The target is the bacterial large ribosomal subunit protein bL21.

Target sequence: MYAVIKSGGKQYRVSEGDFLKVEKLVGDKGDTVTFDEILMVSKEGAVKIGTPLVEGAKVIGEIMDQDRGPKVFIFKMKRRKGYRKKTGHRQDLTGLKIKEIVV

Starting minibinder sequence: GEEEEFRELAREFFEAAAEAGIISRRKARRTARNQTVDDLLFLLEEMLEALEEQARRNGEPPEEVRRARRLLRRFERLYEREERRRRRRHQ

The two are predicted to dock like this:
Amino acid sequence: MYAVIKSGGKQYRVSEGDFLKVEKLVGDKGDTVTFDEILMVSKEGAVKIGTPLVEGAKVIGEIMDQDRGPKVFIFKMKRRKGYRKKTGHRQDLTGLKIKEIVV
Amino acid sequence: GEEEEFRELAREFFEAAAEAGIISRRKARRTARNQTVDDLLFLLEEMLEALEEQARRNGEPPEEVRRARRLLRRFERLYEREERRRRRRHQ
């Protein structure tokens, strides 16, 4: 059994017990997160598909860490201002353990 | 427009999936109309995986599974074309 959830504008295929990185969520390690935007649930060869969401379905997860994605370096040389720093932007990610798929 | 093409391809895909027995025909039309194109792409890919898994037991995939595969390829090509257009507008 698996579900497709939508979070942070992205879709994820999840099963109970999975660990995955998702777009940053608010919260601290140990916090429980409930996803109610469920696009699809697959169970025993049958698919429940949302129009647009599967009613009554939710996914329960736990935050395992708050991590930073790969760093994108924008190197700025301020020759006129005299600094030689690399500055980067990161996509923040949340490490998530899937605890339960409720249908 | 281009959105109509996406939705028609998705509708035909869901009809093929219903012929293969993994979803109900009633939901096919509503889903194609009500989901976003980005969500449809993800869902079609997951459904084709399910259809292909079901078909592996029989050796050769049935016609409805082969048709679904062709429809998803067409959907993916259209999606890639639209992605390239968006990038050019923003670069």
């Amino acid at each position: 059994m698996y579900a497709v959830i939508k979070s942070g504008g992205k879709q994820y295929r999840v099963s109970e017990g999975d660990f995955l990185k998702v777009e940053k969520l608010v919260g601290d390690k140990g916090d429980t997160v409930t996803f109610d935007e469920i696009l699809m649930v697959s169970k025993e060869g049958a698919v429940k598909i949302g129009t647009p969401l599967v009613e009554g379905a939710k996914v329960i997860g736990e935050i395992m860490d708050q991590d930073r994605g790969p760093k994108v370096f924008i190197f700025k040389m301020k020759r006129r201002k005299g600094y030689r720093k690399k500055t980067g932007h990161r996509q923040d990610l949340t490490g998530l353990k899937i605890k339960e798929i409720v249908v | 427009g281009e959105e109509e093409e996406f939705r028609e391809l998705a509708r035909e895909f869901f009809e093929a999936a219903a012929e293969a027995g993994i979803i109900s025909r009633r939901k096919a039309r509503r889903t194609a109309r009500n989901q976003t194109v980005d969500d449809l792409l993800f869902l079609l890919e997951e459904m084709l995986e399910a259809l292909e898994e079901q078909a592996r037991r029989n050796g050769e995939p049935p016609e409805e599974v082969r048709r679904a595969r062709r429809l998803l390829r067409r959907f993916e090509r259209l999606y890639e074309r639209e992605e390239r257009r968006r990038r050019r507008r923003h670069q």

Every structure and every effect on binding described here is a computed prediction, not a measurement.

Problem: What do the replacements E12R, I22L and E46L do to the starting binder?

Solution: They are predicted to strengthen binding, and this variant becomes the parent sequence, on which further trials build. In helix 3, Leu46 gives up glutamate's salt bridge to target Arg13, but still lies against target Arg13 and Met40 and adds target Tyr2, suggesting that a nonpolar side chain suits this patch. Binder Leu22 keeps a backbone hydrogen bond to target Val47 and adds packing there, while position 12 makes no lasting contact in either form. No single replacement can be credited.

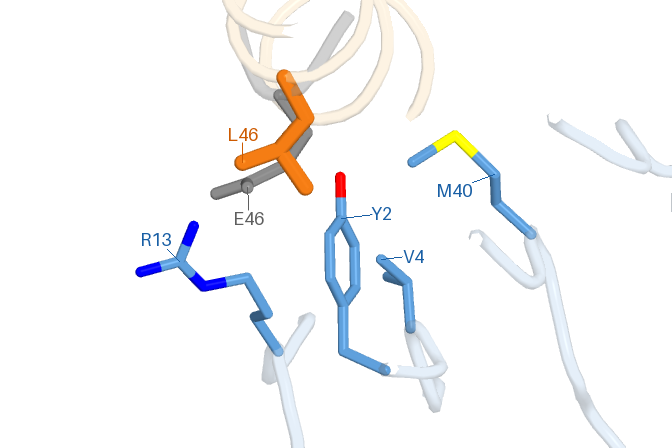
E46L is shown with the old side chain in gray, the new one in orange, and target Tyr2, Val4, Arg13 and Met40 in blue. Dashes in these pictures mark polar contacts in a single prediction; the discussion ignores those that don't recur across predictions.

Problem: How does the binder fare with R30K in helix 2 and L43Q and L46F in helix 3?

Solution: It is expected to be a much weaker binder, so the parent sequence stays. No reliable bound structure emerges, leaving the new contacts unknown. Binder Leu43 ordinarily sits among target Val4, Leu39, Met40 and Ile49, where a polar glutamine would plausibly fit poorly. The bulkier ring at 46, or the loss of Arg30 against target Thr51, may also contribute.

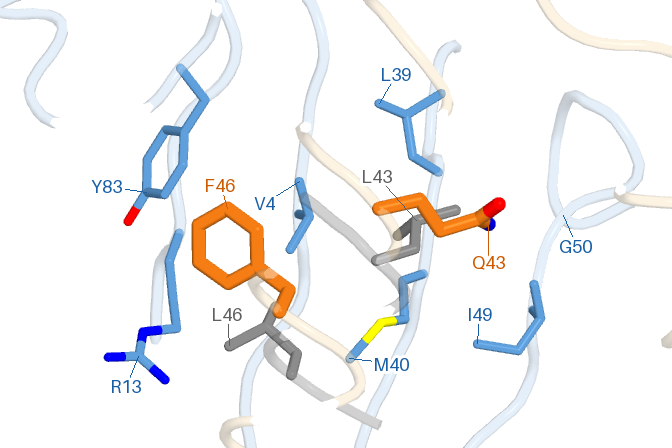
L46F and L43Q are shown with target residues including Val4, Arg13, Leu39, Met40 and Ile49.

Problem: What follows from I23V in a binder loop, together with D39L and F42L in helix 3?

Solution: This trial is predicted to diminish binding greatly and is discarded. The variant cannot be placed on the target with confidence, so only the old contacts offer clues. Leucine cannot reproduce the salt bridge from binder Asp39 to target Lys6, or its hydrogen bond to target Gln11. The other replacements shrink side chains that cover target Val47 and Ile49 (position 23) and target Val4 and Gln11 through Arg13 (position 42).

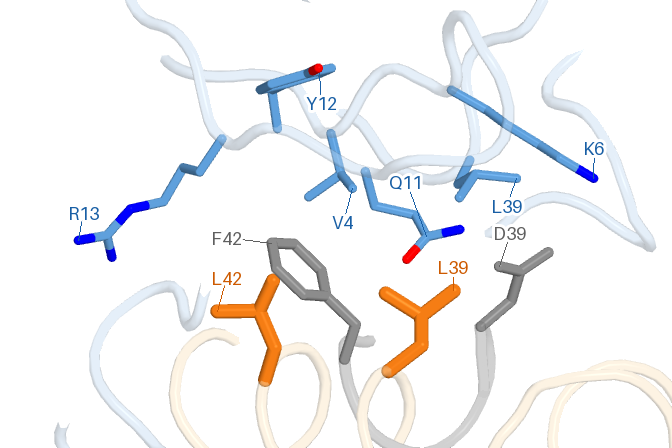
D39L and F42L appear with target Val4, Lys6, Gln11, Tyr12, Arg13 and Leu39.

Problem: What is the effect of combining R30H, D39E and L46A?

Solution: Binding is predicted to weaken sharply, and the parent sequence is retained. With no dependable complex to inspect, the reasons are tentative. Glutamate keeps the charge at binder position 39 but may be too long to meet target Lys6 and Gln11 well. Alanine at 46 removes most of a packing side chain, and histidine may not reach target Thr51 as arginine does.

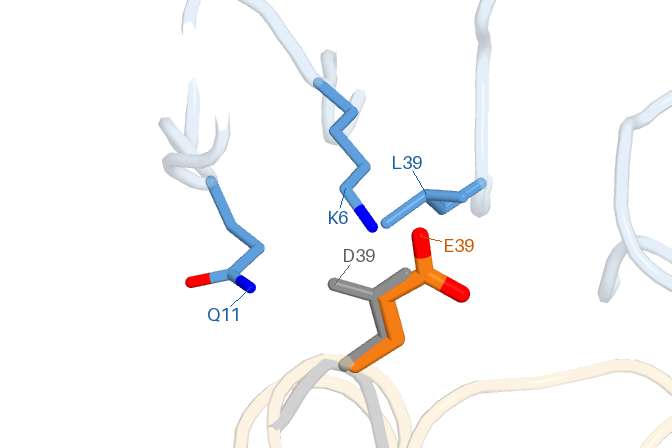
D39E, laid onto the parent's pose, is shown with target Lys6, Gln11 and Leu39.

Problem: How does a binder carrying K27E in helix 2 and L43I compare with the parent sequence?

Solution: Binding is predicted to stay about the same, and neither replacement is kept. Binder Ile43 holds on to target Met40 but loses target Val4, Leu39 and Ile49. Position 27 leaves target Thr51 and only grazes target Val47 through Ile49. Binder Leu22, Thr31 and Gln35 also lose hydrogen bonds to the target backbone, so the contacts do not explain the even result.

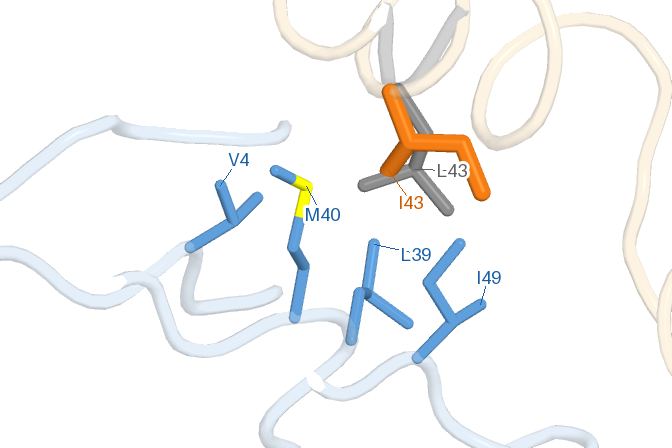
L43I is shown with target Val4, Leu39, Met40 and Ile49.

Problem: What happens when the loop replacements L22I and I23L accompany L43K?

Solution: The variant is expected to be a far weaker binder and is dropped. It has no trustworthy bound arrangement. The loop changes merely exchange isomers, whereas lysine brings a charge to a position facing hydrophobic target residues. That makes L43K the likeliest cause, although it is not tested alone.

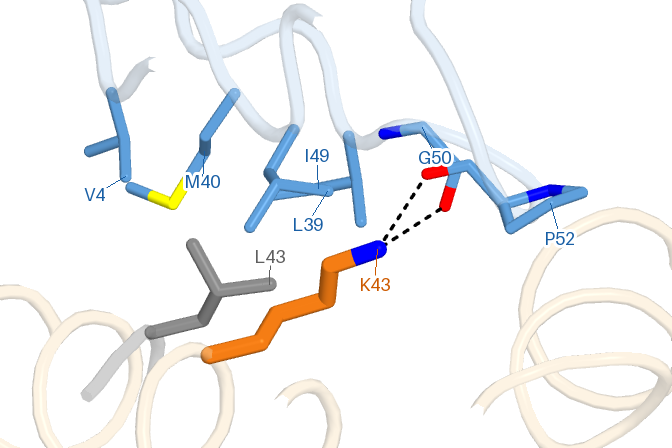
L43K appears with target residues including Val4, Leu39, Met40 and Ile49.

Problem: What do K27E and R30G in helix 2 do alongside A50E in helix 3?

Solution: Together they are predicted to boost binding, and all three enter the parent sequence. Whereas alanine has no stable contact, binder Glu50 hydrogen-bonds to target Tyr2 and Ser42 and rests against target Tyr2 and Val47. A carboxylate is a natural partner for such hydroxyl-bearing residues. Position 27 trades target Thr51 for packing against target Ile49 and a hydrogen bond to its backbone, and binder Met47 now reaches that residue too. These gains apparently outweigh the fading contact between position 30 and target Thr51.

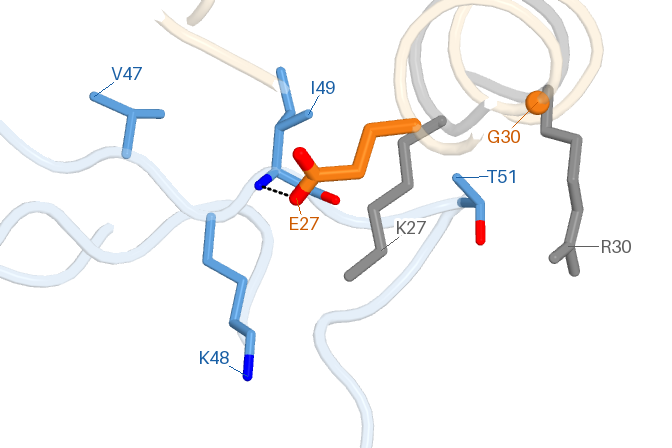
K27E and R30G are shown with target Val47, Lys48, Ile49 and Thr51.

Problem: How do E27I, G30L and L43I affect the binder?

Solution: They are predicted to weaken binding and are not carried forward. Binder Ile27 loses the hydrogen bond to target Ile49, and Leu30, like glycine, only brushes target Thr51. Ile43 again retains just target Met40. Binder Phe14 and Leu46 lose packing as well, and a new hydrogen bond from binder Gln54 to the backbone of target Gly45 seems insufficient to compensate.

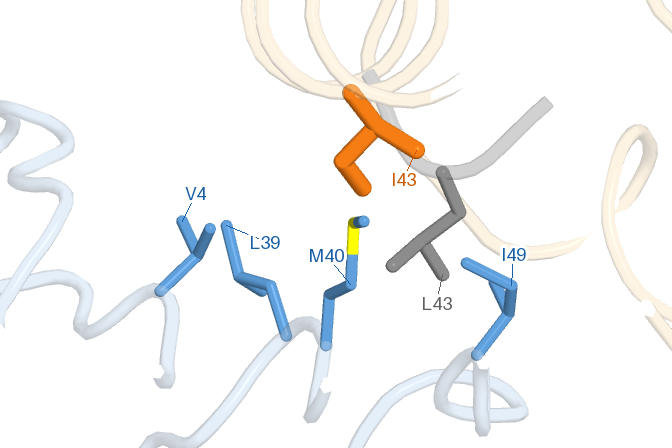
L43I is drawn beside target Val4, Leu39, Met40 and Ile49.

Problem: What results from E8R in helix 1 and S24T in the loop that follows it?

Solution: This variant is expected to be a stronger binder and becomes the parent sequence. Neither position touches the target consistently before or after replacement, so the contacts do not account for the gain. An indirect effect on charge or loop shape is possible.

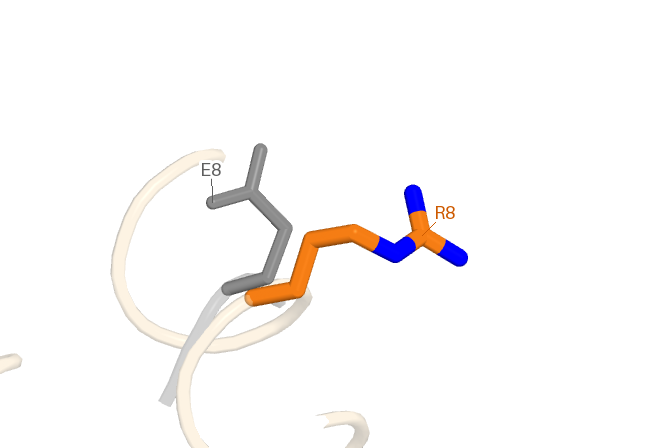
E8R is shown with no target residue close enough to be drawn.

Problem: How does the binder respond to L22A, T31V in helix 2, and L46I?

Solution: The combination is predicted to diminish binding, leaving the parent sequence in place. Binder Ala22 scarcely reaches target Val47. Val31 still meets target Ile49, but lacks threonine's hydroxyl and loses the hydrogen bond to the backbone of target Gly50. Ile46 touches target Tyr2, Arg13 and Met40, where this parent's leucine touches only Met40, yet neighbouring binder Met47 loses target Met40 and Ile49. The scattered losses probably outweigh the local gain.

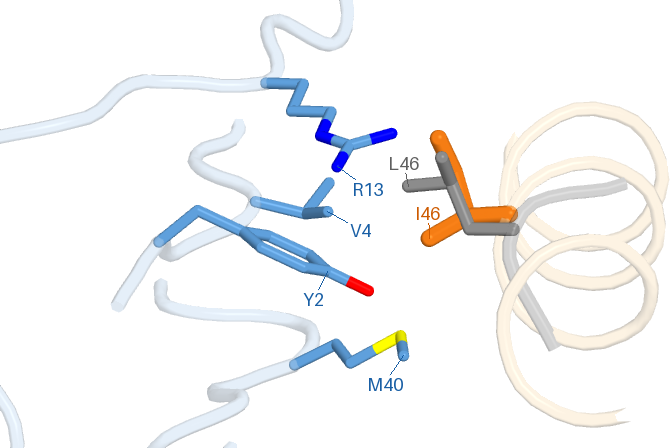
L46I appears with target Tyr2, Val4, Arg13 and Met40.

Problem: What is the outcome of L22F and L43E, with R57E further along helix 3?

Solution: Binding is predicted to weaken severely, and the variant is set aside. No credible complex is obtained. As with glutamine and lysine, glutamate at binder position 43 probably clashes chemically with the nonpolar target surface, since burying a charge is costly. The larger ring at 22 could add to the harm, while the original Arg57 only skims target Gly45.

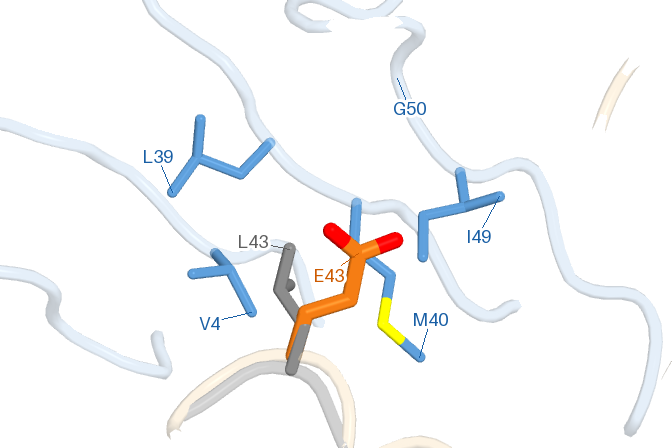
L43E, laid onto the parent's pose, is shown with target Val4, Leu39, Met40, Ile49 and Gly50.

Problem: What do I23F, T31W and F42Q do in combination?

Solution: A much weaker binder is expected, so none is adopted. How the variant would sit on the target is uncertain. Binder Ile23 and Thr31 both adjoin target Ile49, where large rings may not fit, and tryptophan lacks threonine's hydroxyl. Glutamine at 42 also removes the aromatic face that covers target Val4, Gln11 and Tyr12.

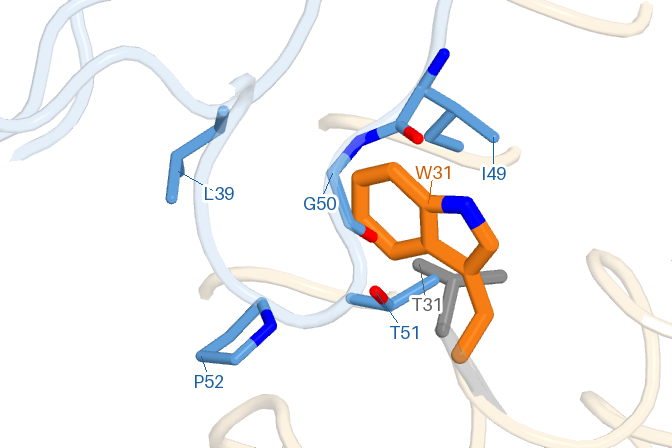
T31W, laid onto the parent's pose, appears with target Leu39, Ile49, Gly50, Thr51 and Pro52.

Problem: How does the binder fare with the methionine replacements I23M, F42M and L46M?

Solution: They are predicted to weaken binding, and the parent sequence stands. Binder Met42 and Met46 keep the existing contacts and both add target Arg13, with Met46 also reaching target Tyr2. However, Met23 loses target Val47, which binder Met47 picks up. Binder Leu43 loses target Val4, and Glu27 loses its hydrogen bond to target Ile49. Flexible methionines may reach further while fitting less snugly.

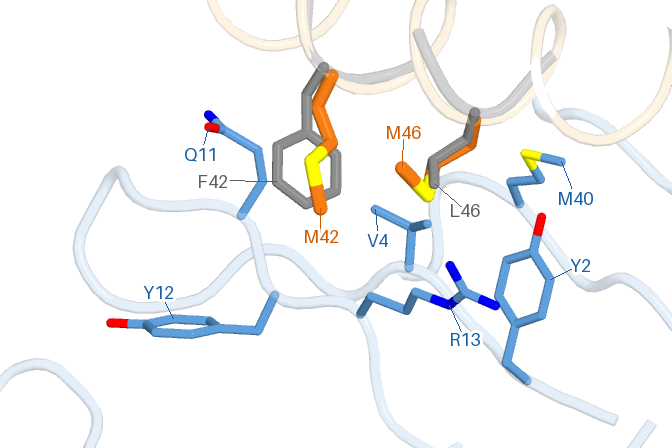
F42M and L46M are shown with target Tyr2, Val4, Gln11, Tyr12, Arg13 and Met40.

Problem: What is the effect of N34F in helix 2 with M47L in helix 3?

Solution: The pair is predicted to diminish binding and is not kept. Binder Leu47 meets target Met40 and Ile49 just as methionine does. Phe34 retains target Pro52 but loses asparagine's packing against target Thr51 and the hydrogen bond to its backbone. Binder Gln35 also loses its bond to target Gly50, which points to this polar network as the likelier source of the decline.

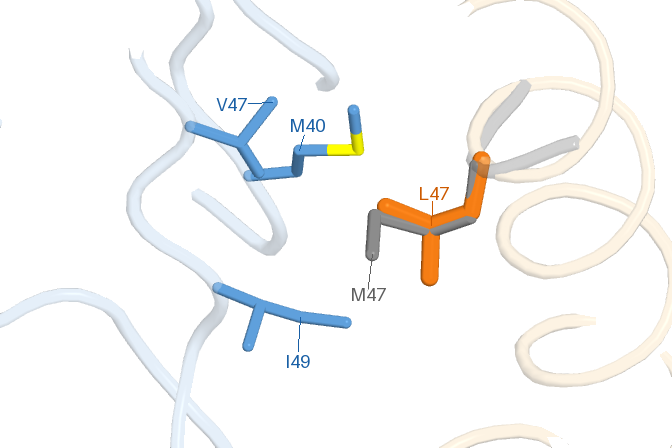
M47L appears with target Met40, Val47 and Ile49.

Problem: What follows when F14T in helix 1 joins N34D and L43M?

Solution: The result is expected to be a weaker binder, so the parent sequence is unchanged. Binder Thr14 loses phenylalanine's contact with target Ile49. Asp34 keeps target Pro52 but loses target Thr51, perhaps because aspartate lacks asparagine's hydrogen-bond donor. Met43 retains target Leu39 and Ile49 but not Val4 or Met40. Any of these losses could contribute.

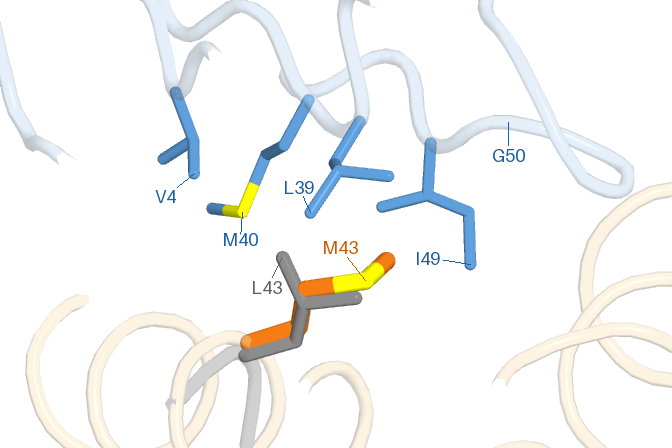
L43M is shown with target Val4, Leu39, Met40, Ile49 and Gly50.

Problem: How do F42V and L43I perform with Q35T in the loop before helix 3?

Solution: This trial is predicted to weaken binding and is discarded. The shorter binder Thr35 loses glutamine's hydrogen bonds to the backbone of target Gly50 and Pro52, and binder Asn34 lets go of target Thr51. Val42 keeps only target Gln11, and Ile43 only target Leu39. Although binder Leu46 gains target Arg13, these beta-branched replacements appear to cover the site less well.

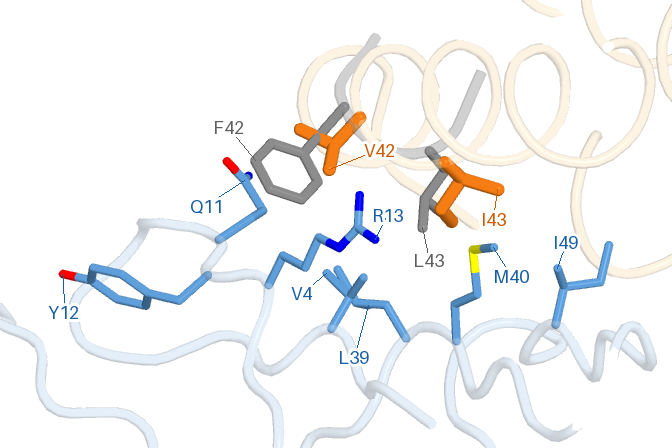
L43I and F42V appear with target Val4, Gln11, Tyr12, Arg13, Leu39, Met40 and Ile49.

The best design overall carries E8R, E12R, I22L, S24T, K27E, R30G, E46L and A50E. It is expected to be a far stronger binder than the starting design, and its interface is predicted with confidence.

Final sequence: GEEEEFRRLARRFFEAAAEAGLITRREARGTARNQTVDDLLFLLELMLEELEEQARRNGEPPEEVRRARRLLRRFERLYEREERRRRRRHQ

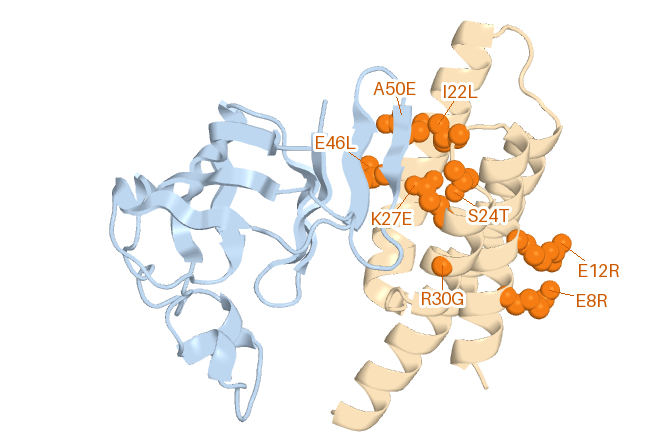
The whole final complex shows the target in pale blue and the binder in pale orange, with side chains that differ from the start as orange spheres.

The predictions favor a binder with a hydrophobic centre laid across the target's strands. Leucine at binder position 43 covers target Val4, Leu39, Met40 and Ile49 more fully than isoleucine or methionine. Beside it, binder Phe42 covers target Val4, Gln11 and Tyr12, while Leu46 and Met47 meet target Met40. Binder Phe14, Leu22 and Ile23 supply nonpolar packing around target Val47 and Ile49.

Around that centre, the predictions favor well-placed polar groups. Binder Glu27, Thr31, Asn34 and Gln35 hydrogen-bond to the target backbone from Ile49 to Pro52. Among the acidic residues of helix 3, Asp39 pairs with target Lys6 and Gln11, Glu49 with target Arg13, and Glu50 with target Tyr2 and Ser42.

Because the replacements come in groups, individual preferences remain inferences. The most consistent warning is against polar or charged side chains at binder position 43. The predictions also disfavor variants that replace binder Asp39 or Phe42, put large rings at 23 and 31, or give up the hydrogen-bonding side chains at 31, 34 and 35.